User: How can a nanobody grip a surface where opposite charges lie among tyrosines and prolines? The target is a KTSC domain-containing protein from Comamonadaceae.

Target sequence: MHYDKSLHRDHVKSEAVRSIGYDEREWVLQVRFNNGKLYNYFRVPPHEFHALRGAESIGAYLNREIKPYYEYEEAETEASGG

Starting nanobody: DVQLVESGGGLVQPGGSLRLSCAYSGSISGRPIMDWYRQAPGKERELVAGIVRGSTNYADSTNYADSVKGRFTISRDSAKNTVYLQMNSLKPEDTAVYYCNAQVVLRGKLQQYWGQGTQVTVSS

Co-folded model of the target and the binder:
């Protein structure tokens, strides 16, 4: 899977995650990590994004409920414009 | 290792109904993404329906090929590790081998597992 849009992302309180954004049309979750890396997670339904956003630990939720179940790919690091 | 076992196929009249089952076992745990595919003679295998995991507060999300929307329903019984395809208002065009597919993600890449398939024949 490939996704080349830069989404609006909201900052979150997390040791690992800086911001998260979601494309409801394409079902793509986009995550900026505190190390600067950007990842796209594919085929993520809206309710899963809402669960992630409301989780007590966004980083733990991502590792337990997202990474094992959804295909993902590192996005290009140039977020603006692209 | 992952094992998928389909059942419930058979011969049915147009307008009839069948319920397919897919039991999954092995190294799959939790609520995996599961799809039903079908392949008619001389055609490519096509996606029929998919079920994407739910949570405590949300039902599973489902998607369907346009040709089956409104007639087929995919569902999951997680206690039995089983996915179902309820097929109503069957047409001769639905005749195919139906395959269950499970998806496991390793290092960001999908690994897919397939059942052996079950034949559905809708006779006119």
């Amino acid at each position: 899977m490939h996704y080349d849009k830069s989404l609006h992302r909201d900052h979150v309180k997390s040791e690992a995650v800086r911001s998260i954004g979601y494309d409801e049309r394409e079902w793509v979750l986009q995550v900026r990590f505190n190390n600067g890396k950007l990842y796209n997670y594919f085929r993520v339904p809206p309710h899963e994004f809402h669960a992630l956003r409301g989780a007590e630990s966004i980083g733990a939720y991502l590792n337990r409920e997202i990474k094992p179940y959804y295909e993902y790919e590192e996005a290009e690091t140039e977020a603006s414009g692209g | 290792d992952v094992q998928l076992v389909e059942s419930g196929g058979g011969l049915v009249q147009p307008g009839g109904s069948l319920r397919l089952s897919c039991a999954y076992s092995g190294s799959i745990s939790g609520r995996p993404i599961m799809d039903w595919y079908r392949q008619a003679p001389g055609k490519e295998r096509e996606l029929v329906a998919g079920i994407v995991r739910g949570s405590t507060n949300y039902a599973d999300s489902t998607n369907y090929a346009d040709s089956v929307k409104g007639r087929f329903t995919i569902s999951r019984d997680s206690a039995k590790n089983t996915v179902y395809l309820q097929m109503n208002s069957l047409k001769p065009e639905d005749t195919a081998v139906y395959y269950c597919n499970a998806q496991v993600v390793l290092r960001g890449k999908l690994q897919q597992y397939w059942g052996q398939g079950t034949q559905v024949t809708v006779s006119s």

Reply: It has to pair charges while covering the rings between them. At the start, binder D35 forms a salt bridge with target R43, and binder R53 with target E48 and E65. Binder V52 rests on target P45, and binder V105 on the target's Y69 to E71 loop. Numbering is sequential along each chain, not an antibody scheme. All structures and outcomes here are computed, with effects judged by interface scores rather than by experiment.

User: What does G54N/Q103W do to the nanobody?

Reply: The mutant is predicted to bind worse, so the start remains the running best. G54 in CDR2 only grazes target H47, as Q103 in CDR3 does target R43. The larger replacements may crowd the interface, but the mutant cannot be placed reliably enough to tell.

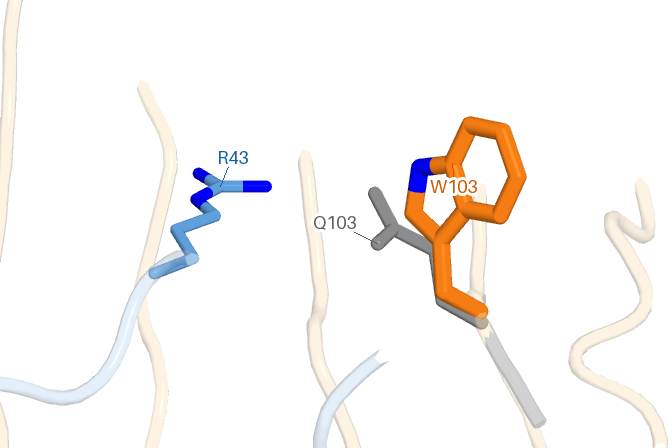
Q103W laid onto the earlier pose near target R43, with the old side chain gray, the new orange and the target's residues blue. The close-ups each come from a single predicted structure, whose polar contacts are dashed; a bond that most other predictions lack is treated as absent in the text.

User: And V52P/G108T?

Reply: It is inferior by the score and is dropped. V52 in CDR2 normally covers target P45, while G108 in CDR3 makes a backbone-to-backbone hydrogen bond with target Y72. No dependable pose emerges. Both edits restrict the backbone, which may disturb these contacts.

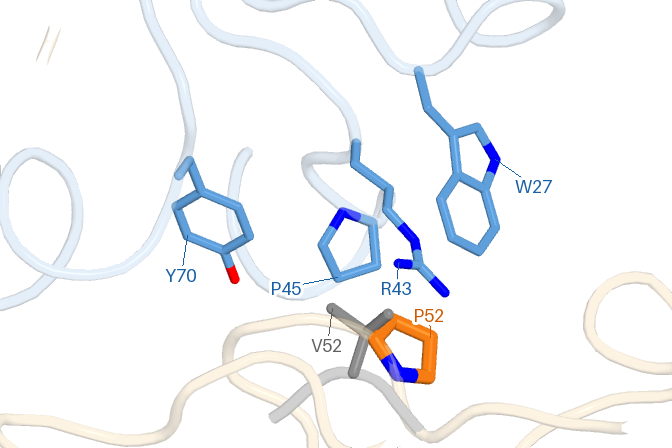
V52P laid onto the earlier pose, with target W27, R43, P45 and Y70.

User: What about T56S/L110A?

Reply: This mutant is predicted to bind far better and becomes the running best. Position 56 in CDR2 has no stable contact before or after, and position 110 in CDR3 lies against target E71 either way. Less greasy bulk beside a carboxylate may help, but the contacts neither explain the gain nor separate the edits.

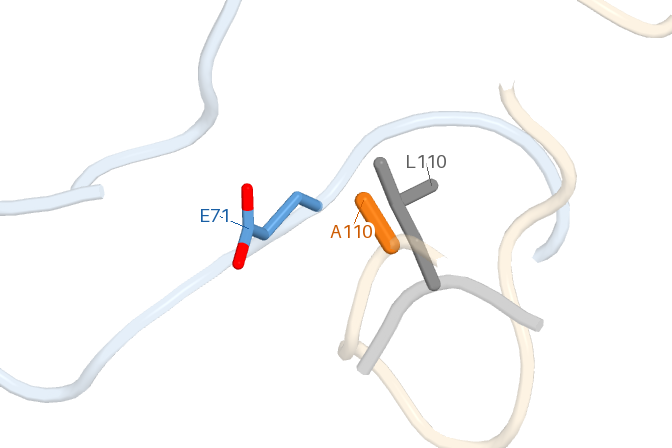
L110A beside target E71.

User: How does R31F/K109F fare on that background?

Reply: It is a poorer predicted binder and is set aside. R31 in CDR1 forms a salt bridge with target E65 and leans on target Y69; K109 in CDR3 skims target E71 to E73. Neither phenylalanine finds a lasting partner, so the lost charge pair is a plausible cost.

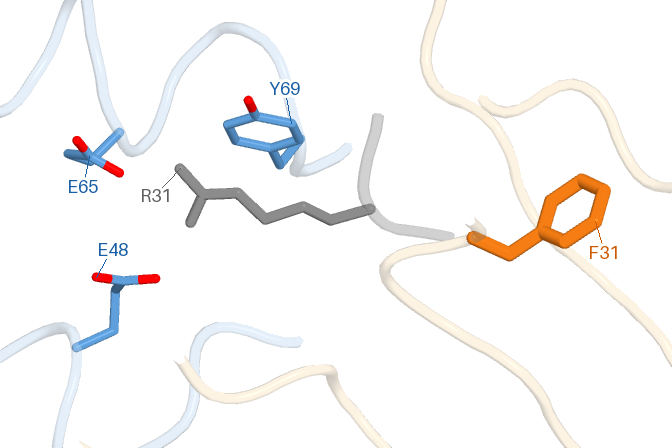
R31F with target E48, E65 and Y69.

User: What happens with G30V/D35E?

Reply: Expect a much weaker binder; neither edit stays. In CDR1, position 30 loses its faint touch on target Y69. E35 keeps the salt bridge to target R43, and binder Q103 even gains a hydrogen bond to that arginine. The contacts leave the drop unexplained, though the longer acid or branched valine might strain the binder.

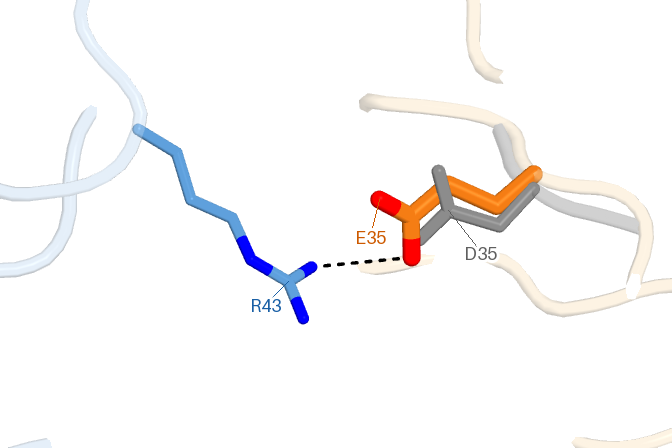
D35E beside target R43.

User: And Q103S/A110L?

Reply: By the score it is inferior, and the running best stands. S103 gives up a marginal contact with target R43, although binder N63 gains a hydrogen bond there. L110 meets target E71 just as alanine does. This fits a preference for alanine at 110 without isolating it.

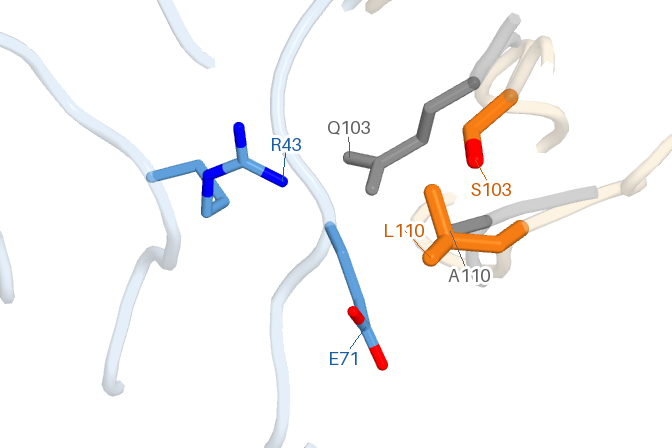
A110L and Q103S with target R43 and E71.

User: What does R31F/D35Q give?

Reply: A far poorer predicted binder, which is discarded. The edits remove the CDR1 charges that pair with target E65 and R43, and no trustworthy pose remains. Glutamine can hydrogen-bond but cannot form aspartate's salt bridge, so losing both charge pairs probably matters.

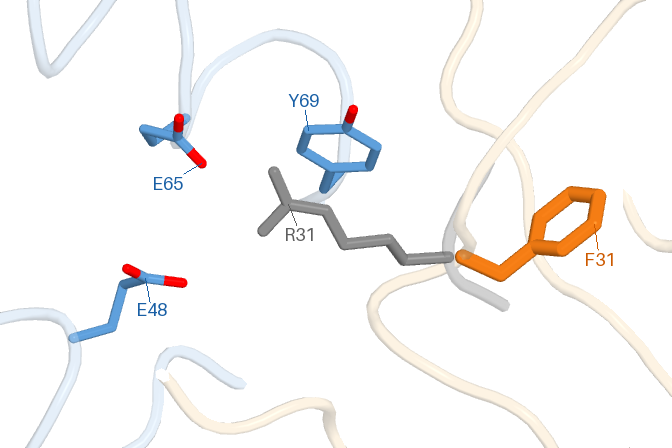
R31F near target E48, E65 and Y69.

User: How about D35Y/G108W?

Reply: It is predicted to bind far worse and is not kept. Tyrosine removes the acid facing target R43, and tryptophan adds bulk where the binder's backbone meets the target strand at Y72. Either could be disruptive, but the pose is too uncertain to show new contacts.

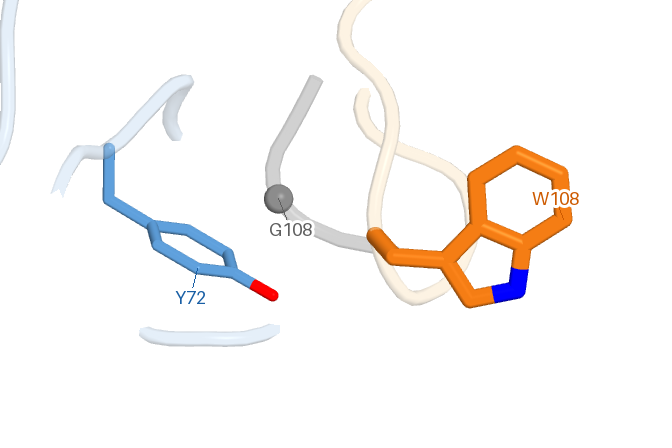
G108W beside target Y72.

User: What comes of P32A/S55G?

Reply: The mutant is superior by the score, and both edits carry forward. Position 32 in CDR1 has no steady partner in either form. S55 in CDR2 also has none, whereas the G55 backbone hydrogen-bonds to target E48. Glycine's flexibility may let the loop turn toward that helix, though P32A could contribute too.

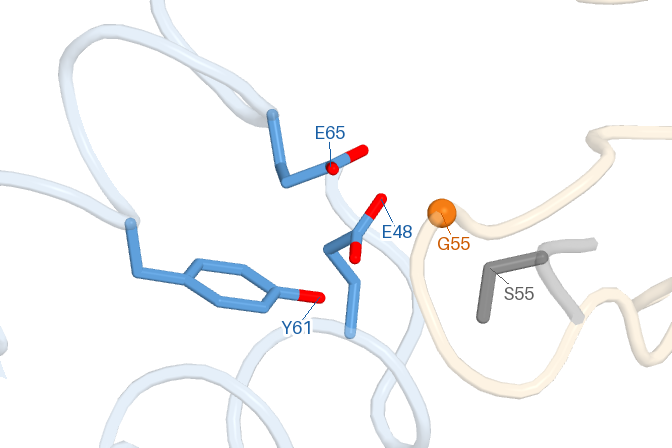
S55G with target E48, Y61 and E65.

User: And S29G/G30S?

Reply: This is expected to be a stronger binder and takes over as the running best. Position 29 loses a light touch on target Y69, and neither new CDR1 residue holds the target steadily. Elsewhere, the backbone of binder S56 gains a hydrogen bond to target Y61, suggesting an indirect effect through loop shape.

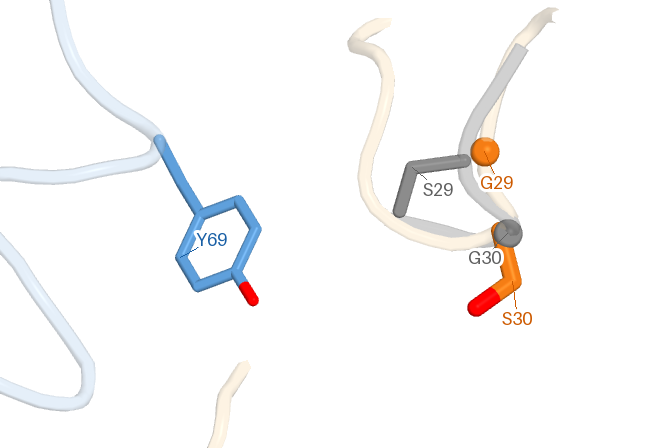
S29G and G30S near target Y69.

User: What about A32P/S56T?

Reply: Predicted binding is worse, so A32 and S56 stay. Position 32 still has no stable contact, while T56 trades the backbone bond to target Y61 for a hydrogen bond to target E65. Binder Y58 gains packing on target H47 and A51, but binder R31 loses its bond to the target E65 backbone, and binder V105 leaves target P68. The losses seem to outweigh the gains.

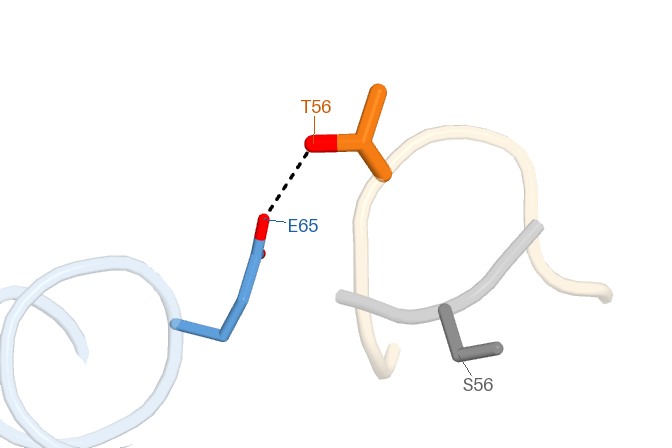
S56T near target E65, with the old binder laid onto the new pose.

User: How does S56Y/G108D do?

Reply: It is far inferior by the score and goes no further. Both original residues bond through their backbones, to target Y61 and Y72 respectively, and the mutant has no convincing pose. Such close approaches may need small residues.

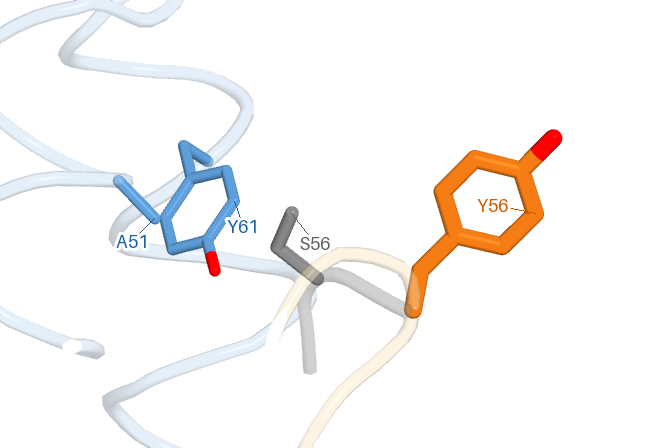
S56Y laid onto the earlier pose, with target A51 and Y61.

User: What is the effect of R31M/V52K?

Reply: The mutant is expected to be a much weaker binder and is rejected. In the running best, R31 pairs with target E48 and E65, and V52 covers target P45 and Y70. M31 keeps only its packing on target Y69, while K52 takes over both salt bridges and leaves target P45. The pose shifts, separating binder I33, S56 and S61 from target R43, Y61 and P45 respectively. Moving the positive charge apparently costs the surrounding fit.

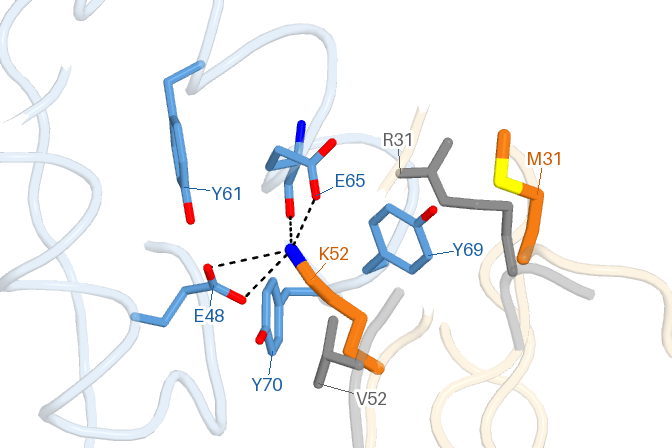
V52K and R31M with target E48, Y61, E65, Y69 and Y70, the old binder laid onto the new pose.

User: And V52Y/G54K?

Reply: It is predicted to bind much worse, leaving the running best unchanged. V52 sits against target P45 and Y70, and G54 brushes target E48 and Y70. Two large side chains may not fit here, although no reliable pose confirms that.

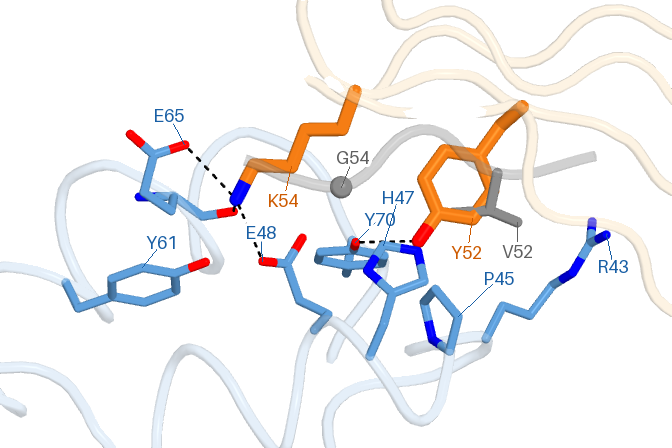
V52Y and G54K with target residues including P45, E48 and Y70.

User: What does V105T/K109R change?

Reply: Predicted binding is about the same, and the running best is retained. V105 spans target P68 to E71. The similarly shaped threonine still lies against target Y69 and Y70 and adds a hydrogen bond to the Y69 backbone, perhaps offsetting the packing it loses. R109 sheds only glancing contacts with target E71 and Y72.

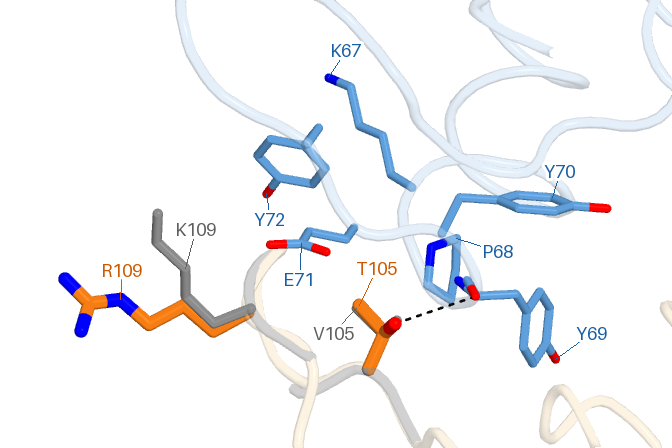
V105T and K109R along target K67 to Y72.

User: How about I33M/V52L?

Reply: This is a far poorer predicted binder and is not adopted. M33 in CDR1 keeps isoleucine's contacts with target R43 and Y70, but L52 retains only target P45, losing Y70. The backbone bonds from binder G55 and S56 disappear, as does binder V105's contact with target P68. Even modest changes in hydrophobic shape may displace CDR2.

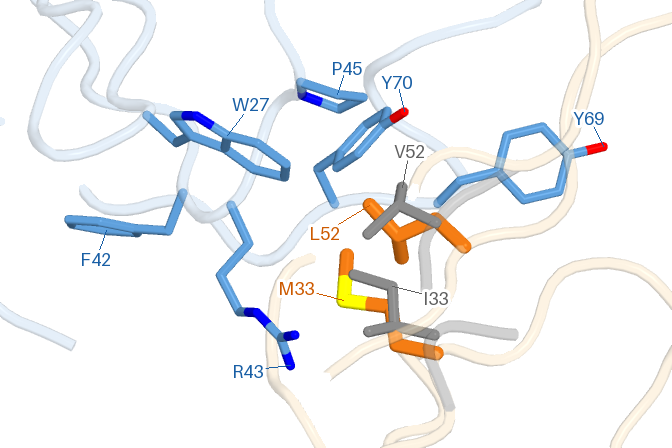
I33M and V52L with target residues including R43, P45 and Y70.

User: Which design is best overall?

Reply: The one carrying S29G/G30S/P32A/S55G/T56S/L110A. It is predicted to bind far better than the start, with moderate confidence in its modelled interface.

Its sequence: DVQLVESGGGLVQPGGSLRLSCAYSGSIGSRAIMDWYRQAPGKERELVAGIVRGGSNYADSTNYADSVKGRFTISRDSAKNTVYLQMNSLKPEDTAVYYCNAQVVLRGKAQQYWGQGTQVTVSS

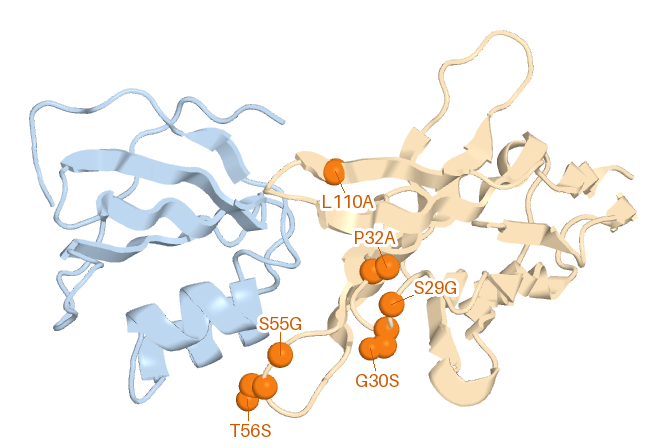
The final complex, target pale blue and binder pale orange, with side chains that differ from the start as orange spheres.

User: What does this target want from a binder?

Reply: The predictions favor well-placed charges around compact hydrophobic packing. Binder R31 supplies a positive charge for target E48 and E65, and binder D35 a short acid for target R43. Binder I33 and V52 fit branched side chains against target R43, P45 and Y70. Binder V105 covers the target's P68 to E71 loop, where threonine also seems tolerated.

They also favor small residues where the chains come close: binder G55, S56 and G108 for backbone hydrogen bonds to target E48, Y61 and Y72, and binder A110 against target E71. Because the edits come in pairs, each single-position preference is an inference. On that basis, avoid removing the binder's charge at 31, replacing its aspartate at 35 or valine at 52, or adding side chains at 54 and 108.